Tuning an antibody Fv against a thiamine-binding protein

The starting design is an antibody Fv whose VH and VL loops sit against a mostly helical face of a thiamine-binding protein from Bacillota. Every structure here is predicted, and every binding outcome is computed from those structures rather than measured.

Target: MMCGKNPEEHWLSCQLTFCPLGSETFLDEIEEALEIIRQSGLEYEIGSMSTIVKGPGSEVLALLERIAVTMDERGCRFSMPATLSNLCGLQ

Starting design: VH: QVQLVQSGAEVKKPGASVKVSCETSGYTFTSHGISWVRQAPGHGLEWMGWIHPSNGNTNYAQKLQGRVTMTTDTSTSTAYMELRSLRSDDTAVYYCAREGWGMYGLDYWGQGTLVTVSS VL: DIQMTQSPSSVSASVGDRVTITCRASQGILRFLAWFQHKPGKAPKLLIYAADNLQSGVPSRFSGSGSGTDFTLTISSLQPEDFATYYCQQFFSARSTFGQGTRLEIK

A model of the two together, with the target as the first chain:
Amino acid sequence: MMCGKNPEEHWLSCQLTFCPLGSETFLDEIEEALEIIRQSGLEYEIGSMSTIVKGPGSEVLALLERIAVTMDERGCRFSMPATLSNLCGLQ
Amino acid sequence: QVQLVQSGAEVKKPGASVKVSCETSGYTFTSHGISWVRQAPGHGLEWMGWIHPSNGNTNYAQKLQGRVTMTTDTSTSTAYMELRSLRSDDTAVYYCAREGWGMYGLDYWGQGTLVTVSS
Amino acid sequence: DIQMTQSPSSVSASVGDRVTITCRASQGILRFLAWFQHKPGKAPKLLIYAADNLQSGVPSRFSGSGSGTDFTLTISSLQPEDFATYYCQQFFSARSTFGQGTRLEIK
Repeated sequence: MMCGKNPEEHWLSCQLTFCPLGSETFLDEIEEALEIIRQSGLEYEIGSMSTIVKGPGSEVLALLERIAVTMDERGCRFSMPATLSNLCGLQ
Repeated sequence: QVQLVQSGAEVKKPGASVKVSCETSGYTFTSHGISWVRQAPGHGLEWMGWIHPSNGNTNYAQKLQGRVTMTTDTSTSTAYMELRSLRSDDTAVYYCAREGWGMYGLDYWGQGTLVTVSS
Repeated sequence: DIQMTQSPSSVSASVGDRVTITCRASQGILRFLAWFQHKPGKAPKLLIYAADNLQSGVPSRFSGSGSGTDFTLTISSLQPEDFATYYCQQFFSARSTFGQGTRLEIK
């Protein structure tokens, strides 16, 4: 969509799935990850199997780090497979 | 009703330690992190550090690393902040505050504890 | 650590005035910023979370805006009870930081 607005920006599209592992509170941890994404200010689409996030590459990566730090601070073991693509940045 | 109730004012000499308590109620204690924030007279708010009661994980402000220890007791829903090797510039009001989930900030605060460090 | 710089350091205003306070982060923090009101002898009070979300129980005359590095707190019609010091706080990094504060005085 609005990729590549600034040529010095390295825009990324990221498809991620946040998967808490072995947690009895896993629905809360999923909702917290989603809320971090919603409040980030980045373009996002929450799907049934994954979430897509788009924006300047440094901000996309910072969002992933913020989710990971938050979950580490909670003591939540997780897996978060993520696929990064620069196709949005080529437009 | 979420409440955070702190221990009373303390007067200490330089070199001593102080341990401030923060008893919580009205929510599930292990579901939220607790931050400690202080304000010295004539100064702004200073974040000291954070603890998550579910696992005891902590992060401390760099300038306090090595002098501060934050702990919790889940059986009493109480958080503690201990500051060691006190100096006169540690005179401040010390607050505990609950972190909201996600990026909701520090939504509930204790009433504050005045710690005075003087010779 | 991420530095948060508030402007102005103080402001004097009359009841009914529109007041704007700004906060600038030393690096991008997305929308991970909160605003607090602090009155002498009381605990700080959360006003705005995630840059522009009004906390429950806070009057609608308070609003926040911004993303990235530049953020604004606005009081649309100043009331006598709004005399206080206002702080921004980033919680983007593991080590959070506050701005230095903005003192608001009511004439």

Numbering runs sequentially along each chain, without an antibody numbering scheme. In CDR-H2, VH W50 lies against target E73, while VH S54, N55 and N57 hydrogen-bond to the target backbone from D72 to R74. CDR-H3 meets the target's acidic D28, E32 and E35. VL L30, R31 and F32 gather around target S40, and CDR-L3 reaches target A62 and R66.

1. Q: How does VH Y104R + VL L30V affect the predicted thermodynamic favourability of binding? A: It goes down. In the starting design, VH Y104 rests against target E35 and hydrogen-bonds to it, and VL L30 touches target S40, E59 and L63. The mutant cannot be placed reliably, and the effects of losing the ring and shortening the leucine cannot be separated.

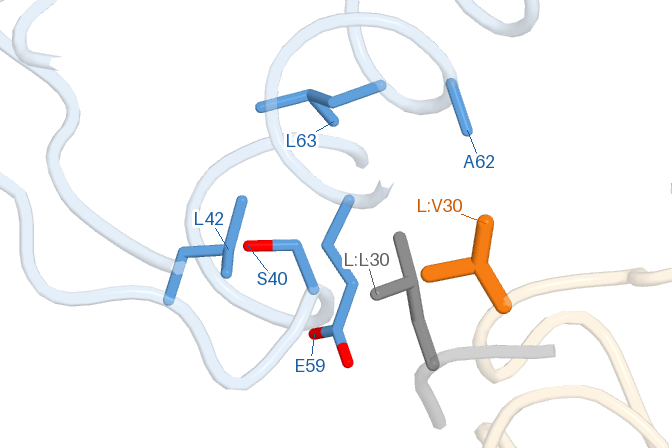
VL L30V beside target S40, E59, A62 and L63, with the old side chain gray, the new one orange and target residues blue. Throughout, dashed lines are the polar contacts of just the one model drawn; a bond that most other predictions lack is treated as absent in the text.

2. Q: Is VL L30I predicted to weaken the interaction? A: No, it is essentially unaffected. Isoleucine touches target A62 in place of S40, E59 and L63, and VH M103 picks up target Q39 and S40. One hydrophobic contact seems to stand in for another, and the starting design stays.

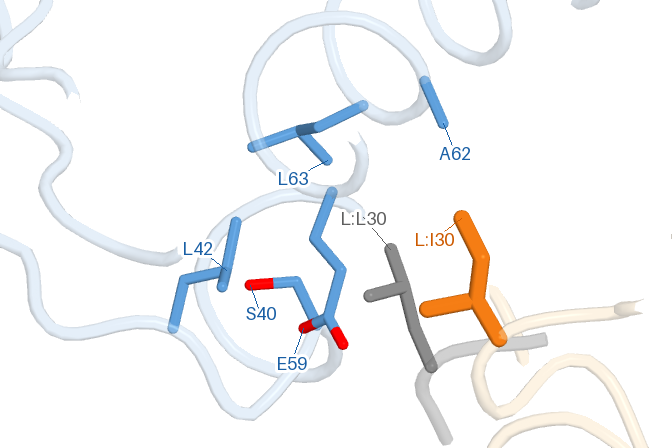
VL L30I beside target S40, E59, A62 and L63.

3. Q: Does VH H52F + VL S93Y raise predicted binding? A: It does. VH H52 only grazes target E73 and R74, whereas phenylalanine lies against R74. VL S93 hardly reaches target R66, whereas tyrosine leans on target E65 and hydrogen-bonds to it. Both rings plausibly fill unused space, though neither can take the credit alone. Despite the loss of the hydrogen bond from VH Y104 to target E35, both mutations are carried forward.

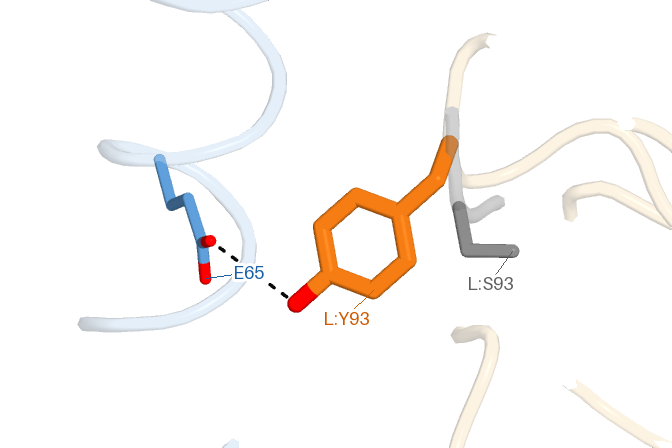
VL S93Y beside target E65.

4. Q: Would you expect VH W101P + VL F92Y to bind more tightly or more loosely than the best design so far? A: Far more loosely, by prediction. VH W101 lies against target D28 and E32, and VL F92 against target A62 and R66. Proline may distort CDR-H3, or the added hydroxyl may fit poorly, but the mutant has no trustworthy pose to tell us.

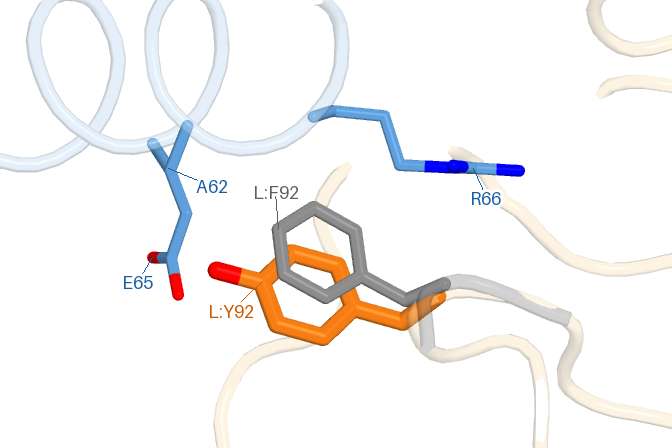
VL F92Y, laid onto the earlier design's pose, with target A62, E65 and R66.

5. Q: Would VL R31I be a gain or a loss for modelled binding? A: A large loss. The arginine hydrogen-bonds to the backbone of target Q39 and rests on target S40. An isoleucine side chain cannot donate that bond, a likely cause, although the mutant's placement is uncertain.

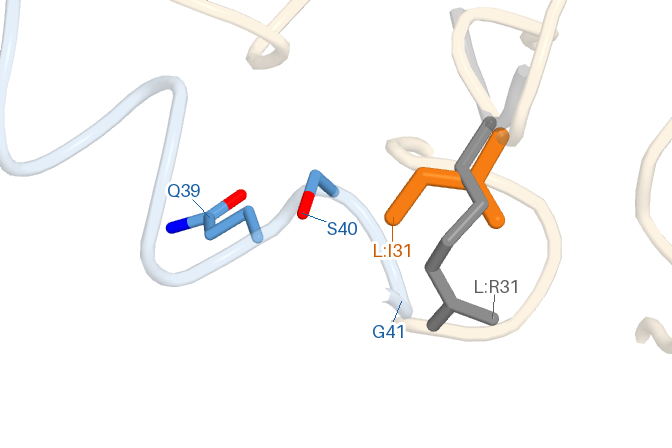
VL R31I beside target Q39, S40 and G41.

6. Q: What does VL R31P do to the computed favourability of binding? A: It goes down. Again no dependable pose emerges. Proline also lacks a donor for the target Q39 backbone, which supports the idea that this site needs a long, polar side chain.

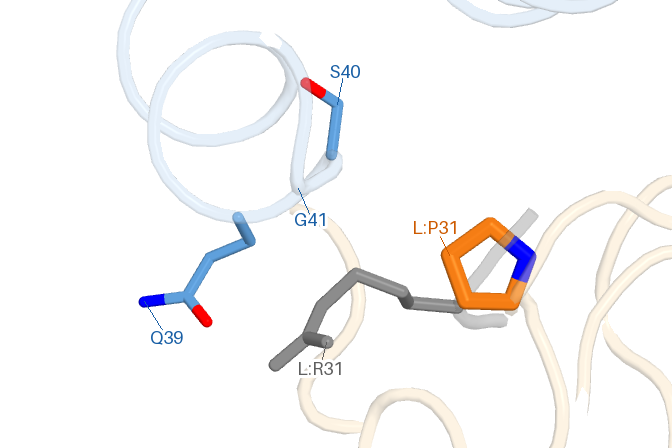
VL R31P beside target Q39, S40 and G41.

7. Q: Does VH S54T weaken the modelled interaction? A: No, it is about the same. In the best design so far, this serine has no lasting contact with the target, and threonine makes none either. The extra methyl group apparently has little to act on, and serine stays.

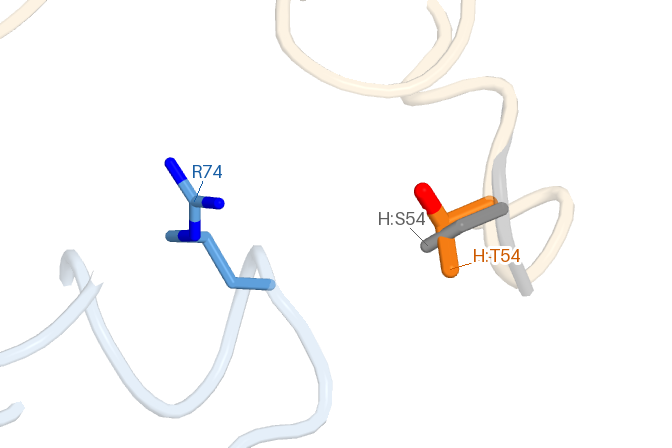
VH S54T beside target R74.

8. Q: Can you say whether VL F92N raises predicted binding? A: It doesn't; it lowers it. Phenylalanine covers target A62 and R66 while its backbone hydrogen-bonds to R66. Small, polar asparagine probably cannot replace that broad nonpolar surface, though the mutant's position is unresolved.

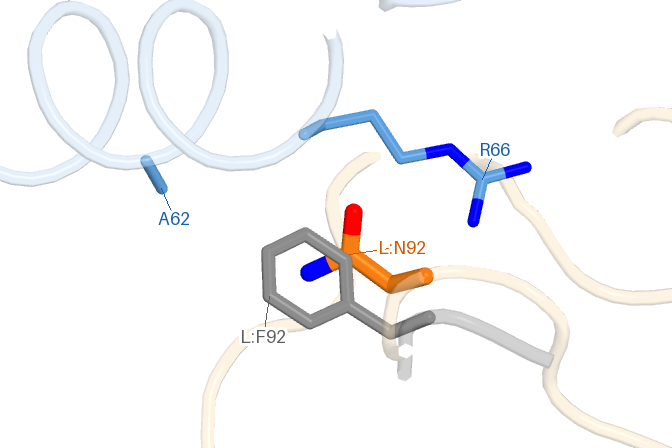
VL F92N beside target A62 and R66.

9. Q: Is VL F91A predicted to bind more tightly or more loosely than the best design so far? A: Far more tightly. The hydrogen bond to target R66 comes from the backbone, so alanine keeps it. Elsewhere, VH Y104 settles against target R66 and VH W101 reaches target E31, while VH M103 loses its backbone bond to target Q39 and its contact with S40. Removing the ring may give CDR-H3 room to reseat. The mutation is kept.

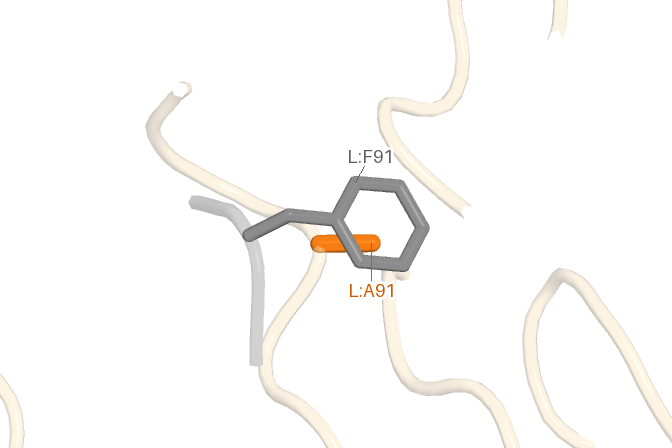
VL F91A, with no target residue close enough to be drawn.

10. Q: Would VH G102M be a predicted gain or loss? A: Neither one. Glycine only brushes target E32 and I36 here. Methionine lies along target E31, E32 and E35, and its backbone hydrogen-bonds to target R66. A nonpolar chain on an acidic surface may earn little despite the added contact. Glycine stays.

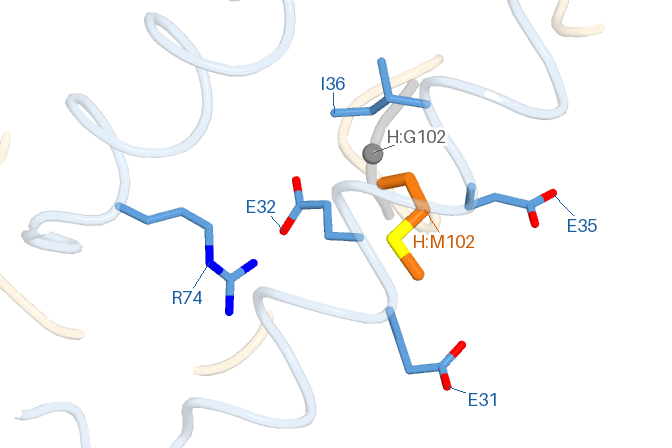
VH G102M beside target E31, E32, E35 and I36.

11. Q: How is the predicted favourability of binding affected by VL F92L? A: It drops sharply. Leucine keeps the backbone bond and the packing at target R66 but loses target A62, and neighbouring VL Y93 lets go of target E65. Hydrophobicity alone seems insufficient, and the ring may also help position its neighbour.

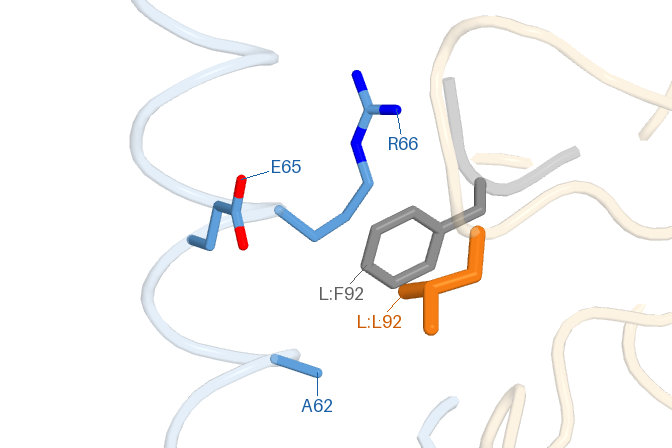
VL F92L beside target A62, E65 and R66.

12. Q: Does VH S31R weaken the computed interaction? A: No, the interaction tightens. Serine scarcely meets target R74, whereas arginine forms a salt bridge with target D28. Its length and positive charge appear to bring this acidic residue within reach of CDR-H1. The mutation is carried forward.

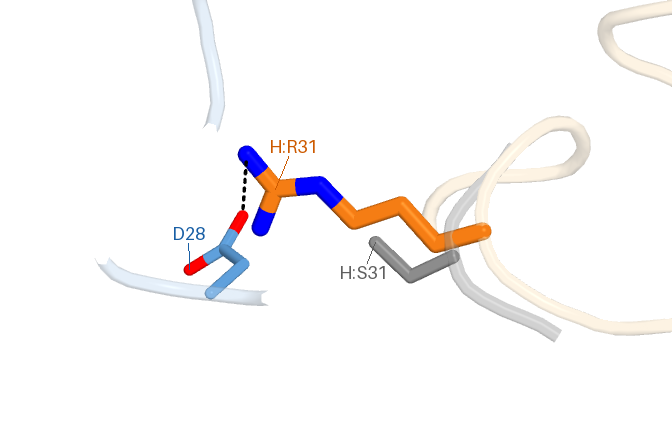
VH S31R beside target D28.

13. Q: Does VH W50Y raise modelled binding? A: It doesn't; binding is flat. Tyrosine lies against target E73 just as tryptophan does, so either aromatic face seems to serve. Tryptophan stays.

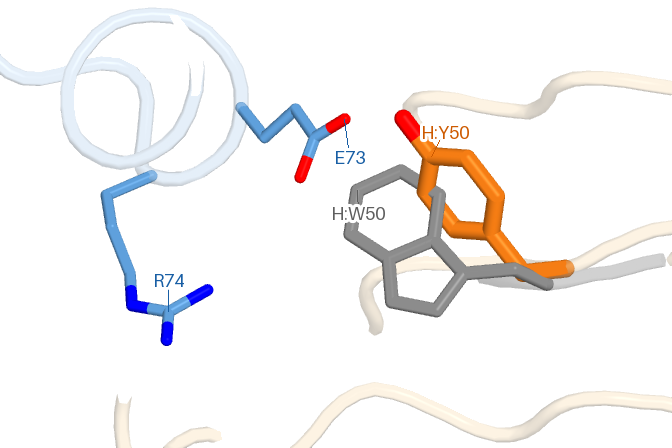
VH W50Y beside target E73 and R74.

14. Q: Could you tell me whether VH G102M + VH Y104N is predicted to bind more tightly or more loosely than the best design so far? A: More loosely, unfortunately. VH Y104 now lies against target R66 and T70 and hydrogen-bonds to target T70 and E73, while asparagine holds no stable contact. Methionine trades the backbone bond to target E32 for packing against E32 and E35. Since it is neutral alone in mutant 10, on a slightly different design, losing the tyrosine is the likelier cause.

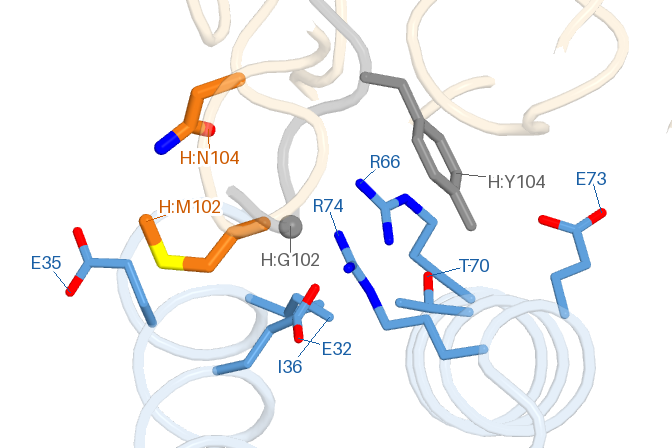
VH G102M + VH Y104N beside target E32, E35, R66, T70 and E73.

15. Q: Would VL F32R be a gain or a loss for predicted binding? A: A large loss. Phenylalanine nestles among target I36, Q39, S40 and R66. Arginine would put a positive charge near nonpolar I36 and positive R66, a plausible mismatch, though no reliable pose confirms it.

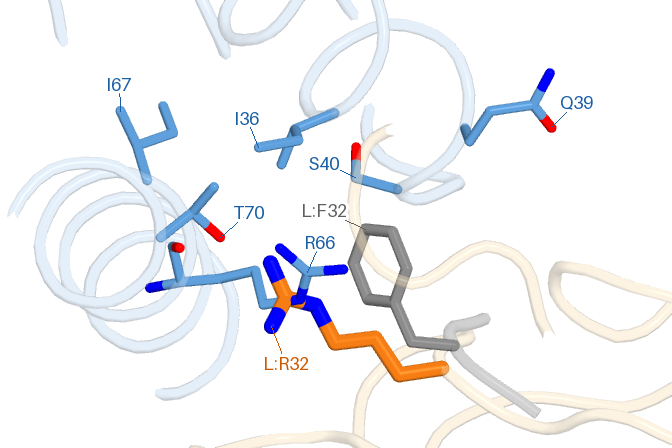
VL F32R, laid onto the earlier design's pose, with target I36, Q39, S40 and R66.

16. Q: How does VH W101S change the computed favourability of binding? A: It is essentially unaffected. Tryptophan rests on target E32, while serine only skims target E32 and R74. Meanwhile, VH R31 gains a hydrogen bond to target R74 and VH N55 loses one. The large ring appears dispensable, but with no improvement it stays.

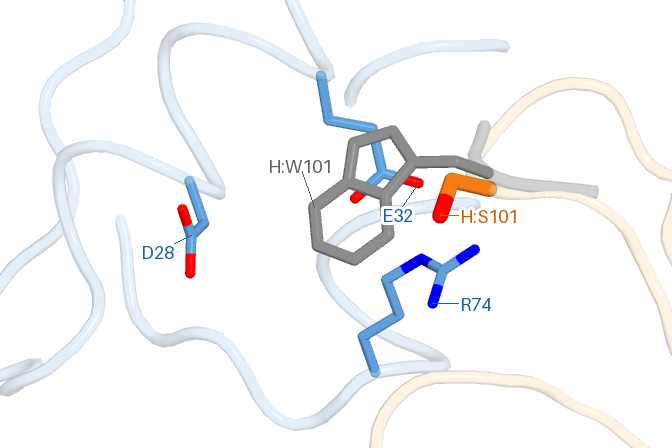
VH W101S beside target D28, E32 and R74.

17. Q: Does VH Y104R on its own weaken the predicted interaction? A: Yes, greatly. The tyrosine engages target R66, T70 and E73, and the mutant finds no convincing placement. Arginine may be repelled by target R66, and, like asparagine, it lacks the ring and hydroxyl that seem to suit this site.

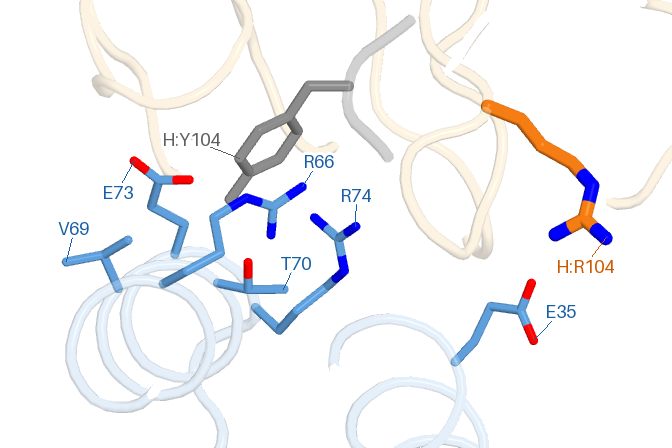
VH Y104R, laid onto the earlier design's pose, with target R66, T70 and E73.

18. Q: Does VH G102R raise computed binding? A: It doesn't; it lowers it. Glycine's backbone hydrogen-bonds to target E32 and R66. Arginine loses those bonds and lies against target E35 without forming a salt bridge. Methionine does make the R66 bond, so backbone placement may matter more here than complementary charge.

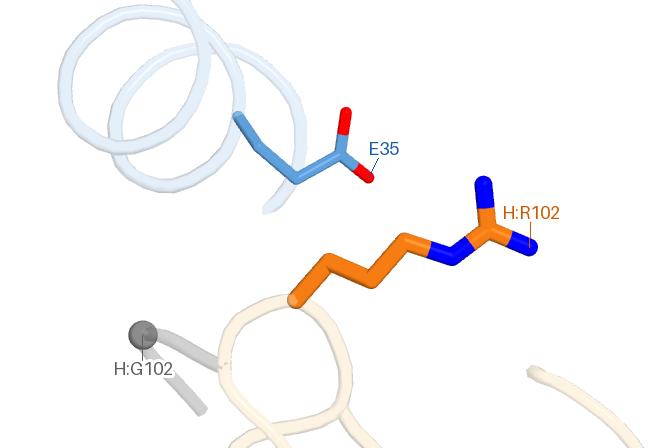
VH G102R beside target E35, with the old binder laid onto the new pose.

The best design overall is mutant 12, which carries VH S31R + VH H52F + VL F91A + VL S93Y. It is predicted to bind far better than the starting design, and its interface is modelled with confidence.

Final design: VH: QVQLVQSGAEVKKPGASVKVSCETSGYTFTRHGISWVRQAPGHGLEWMGWIFPSNGNTNYAQKLQGRVTMTTDTSTSTAYMELRSLRSDDTAVYYCAREGWGMYGLDYWGQGTLVTVSS VL: DIQMTQSPSSVSASVGDRVTITCRASQGILRFLAWFQHKPGKAPKLLIYAADNLQSGVPSRFSGSGSGTDFTLTISSLQPEDFATYYCQQAFYARSTFGQGTRLEIK

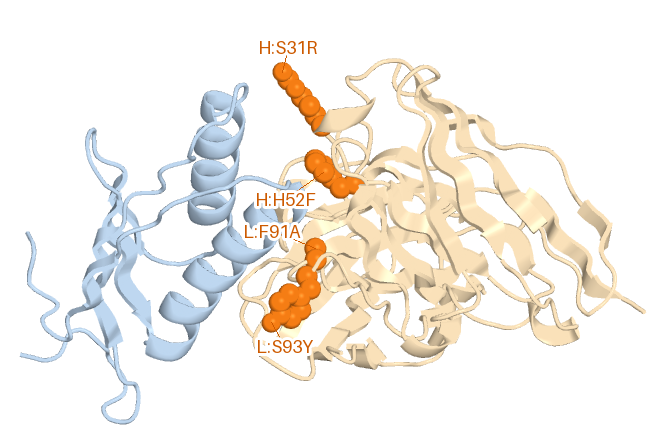
The whole final complex, with the target pale blue, the binder pale orange and side chains that differ from the start as orange spheres.

What does this target want from a binder? The predictions favour aromatic side chains around target R66: VH Y104, which also hydrogen-bonds to target T70 and E73, VL F32 against target I36, and VL F92 against target A62. They favour arginine at VL 31 for the target Q39 backbone and at VH 31 for target D28. VH F52 and VL Y93, on target R74 and E65 respectively, help as a pair.

Where the binder's backbone does the bonding, small residues do well, with alanine at VL 91 and glycine at VH 102, although methionine is tolerated at the latter. There is also latitude for VL L30I, VH W50Y, VH S54T and VH W101S. The predictions argue against removing the rings at VH 104, VL 32 and VL 92, against nonpolar replacements for VL R31, and against putting arginine at VH 102 merely because the nearby surface is acidic.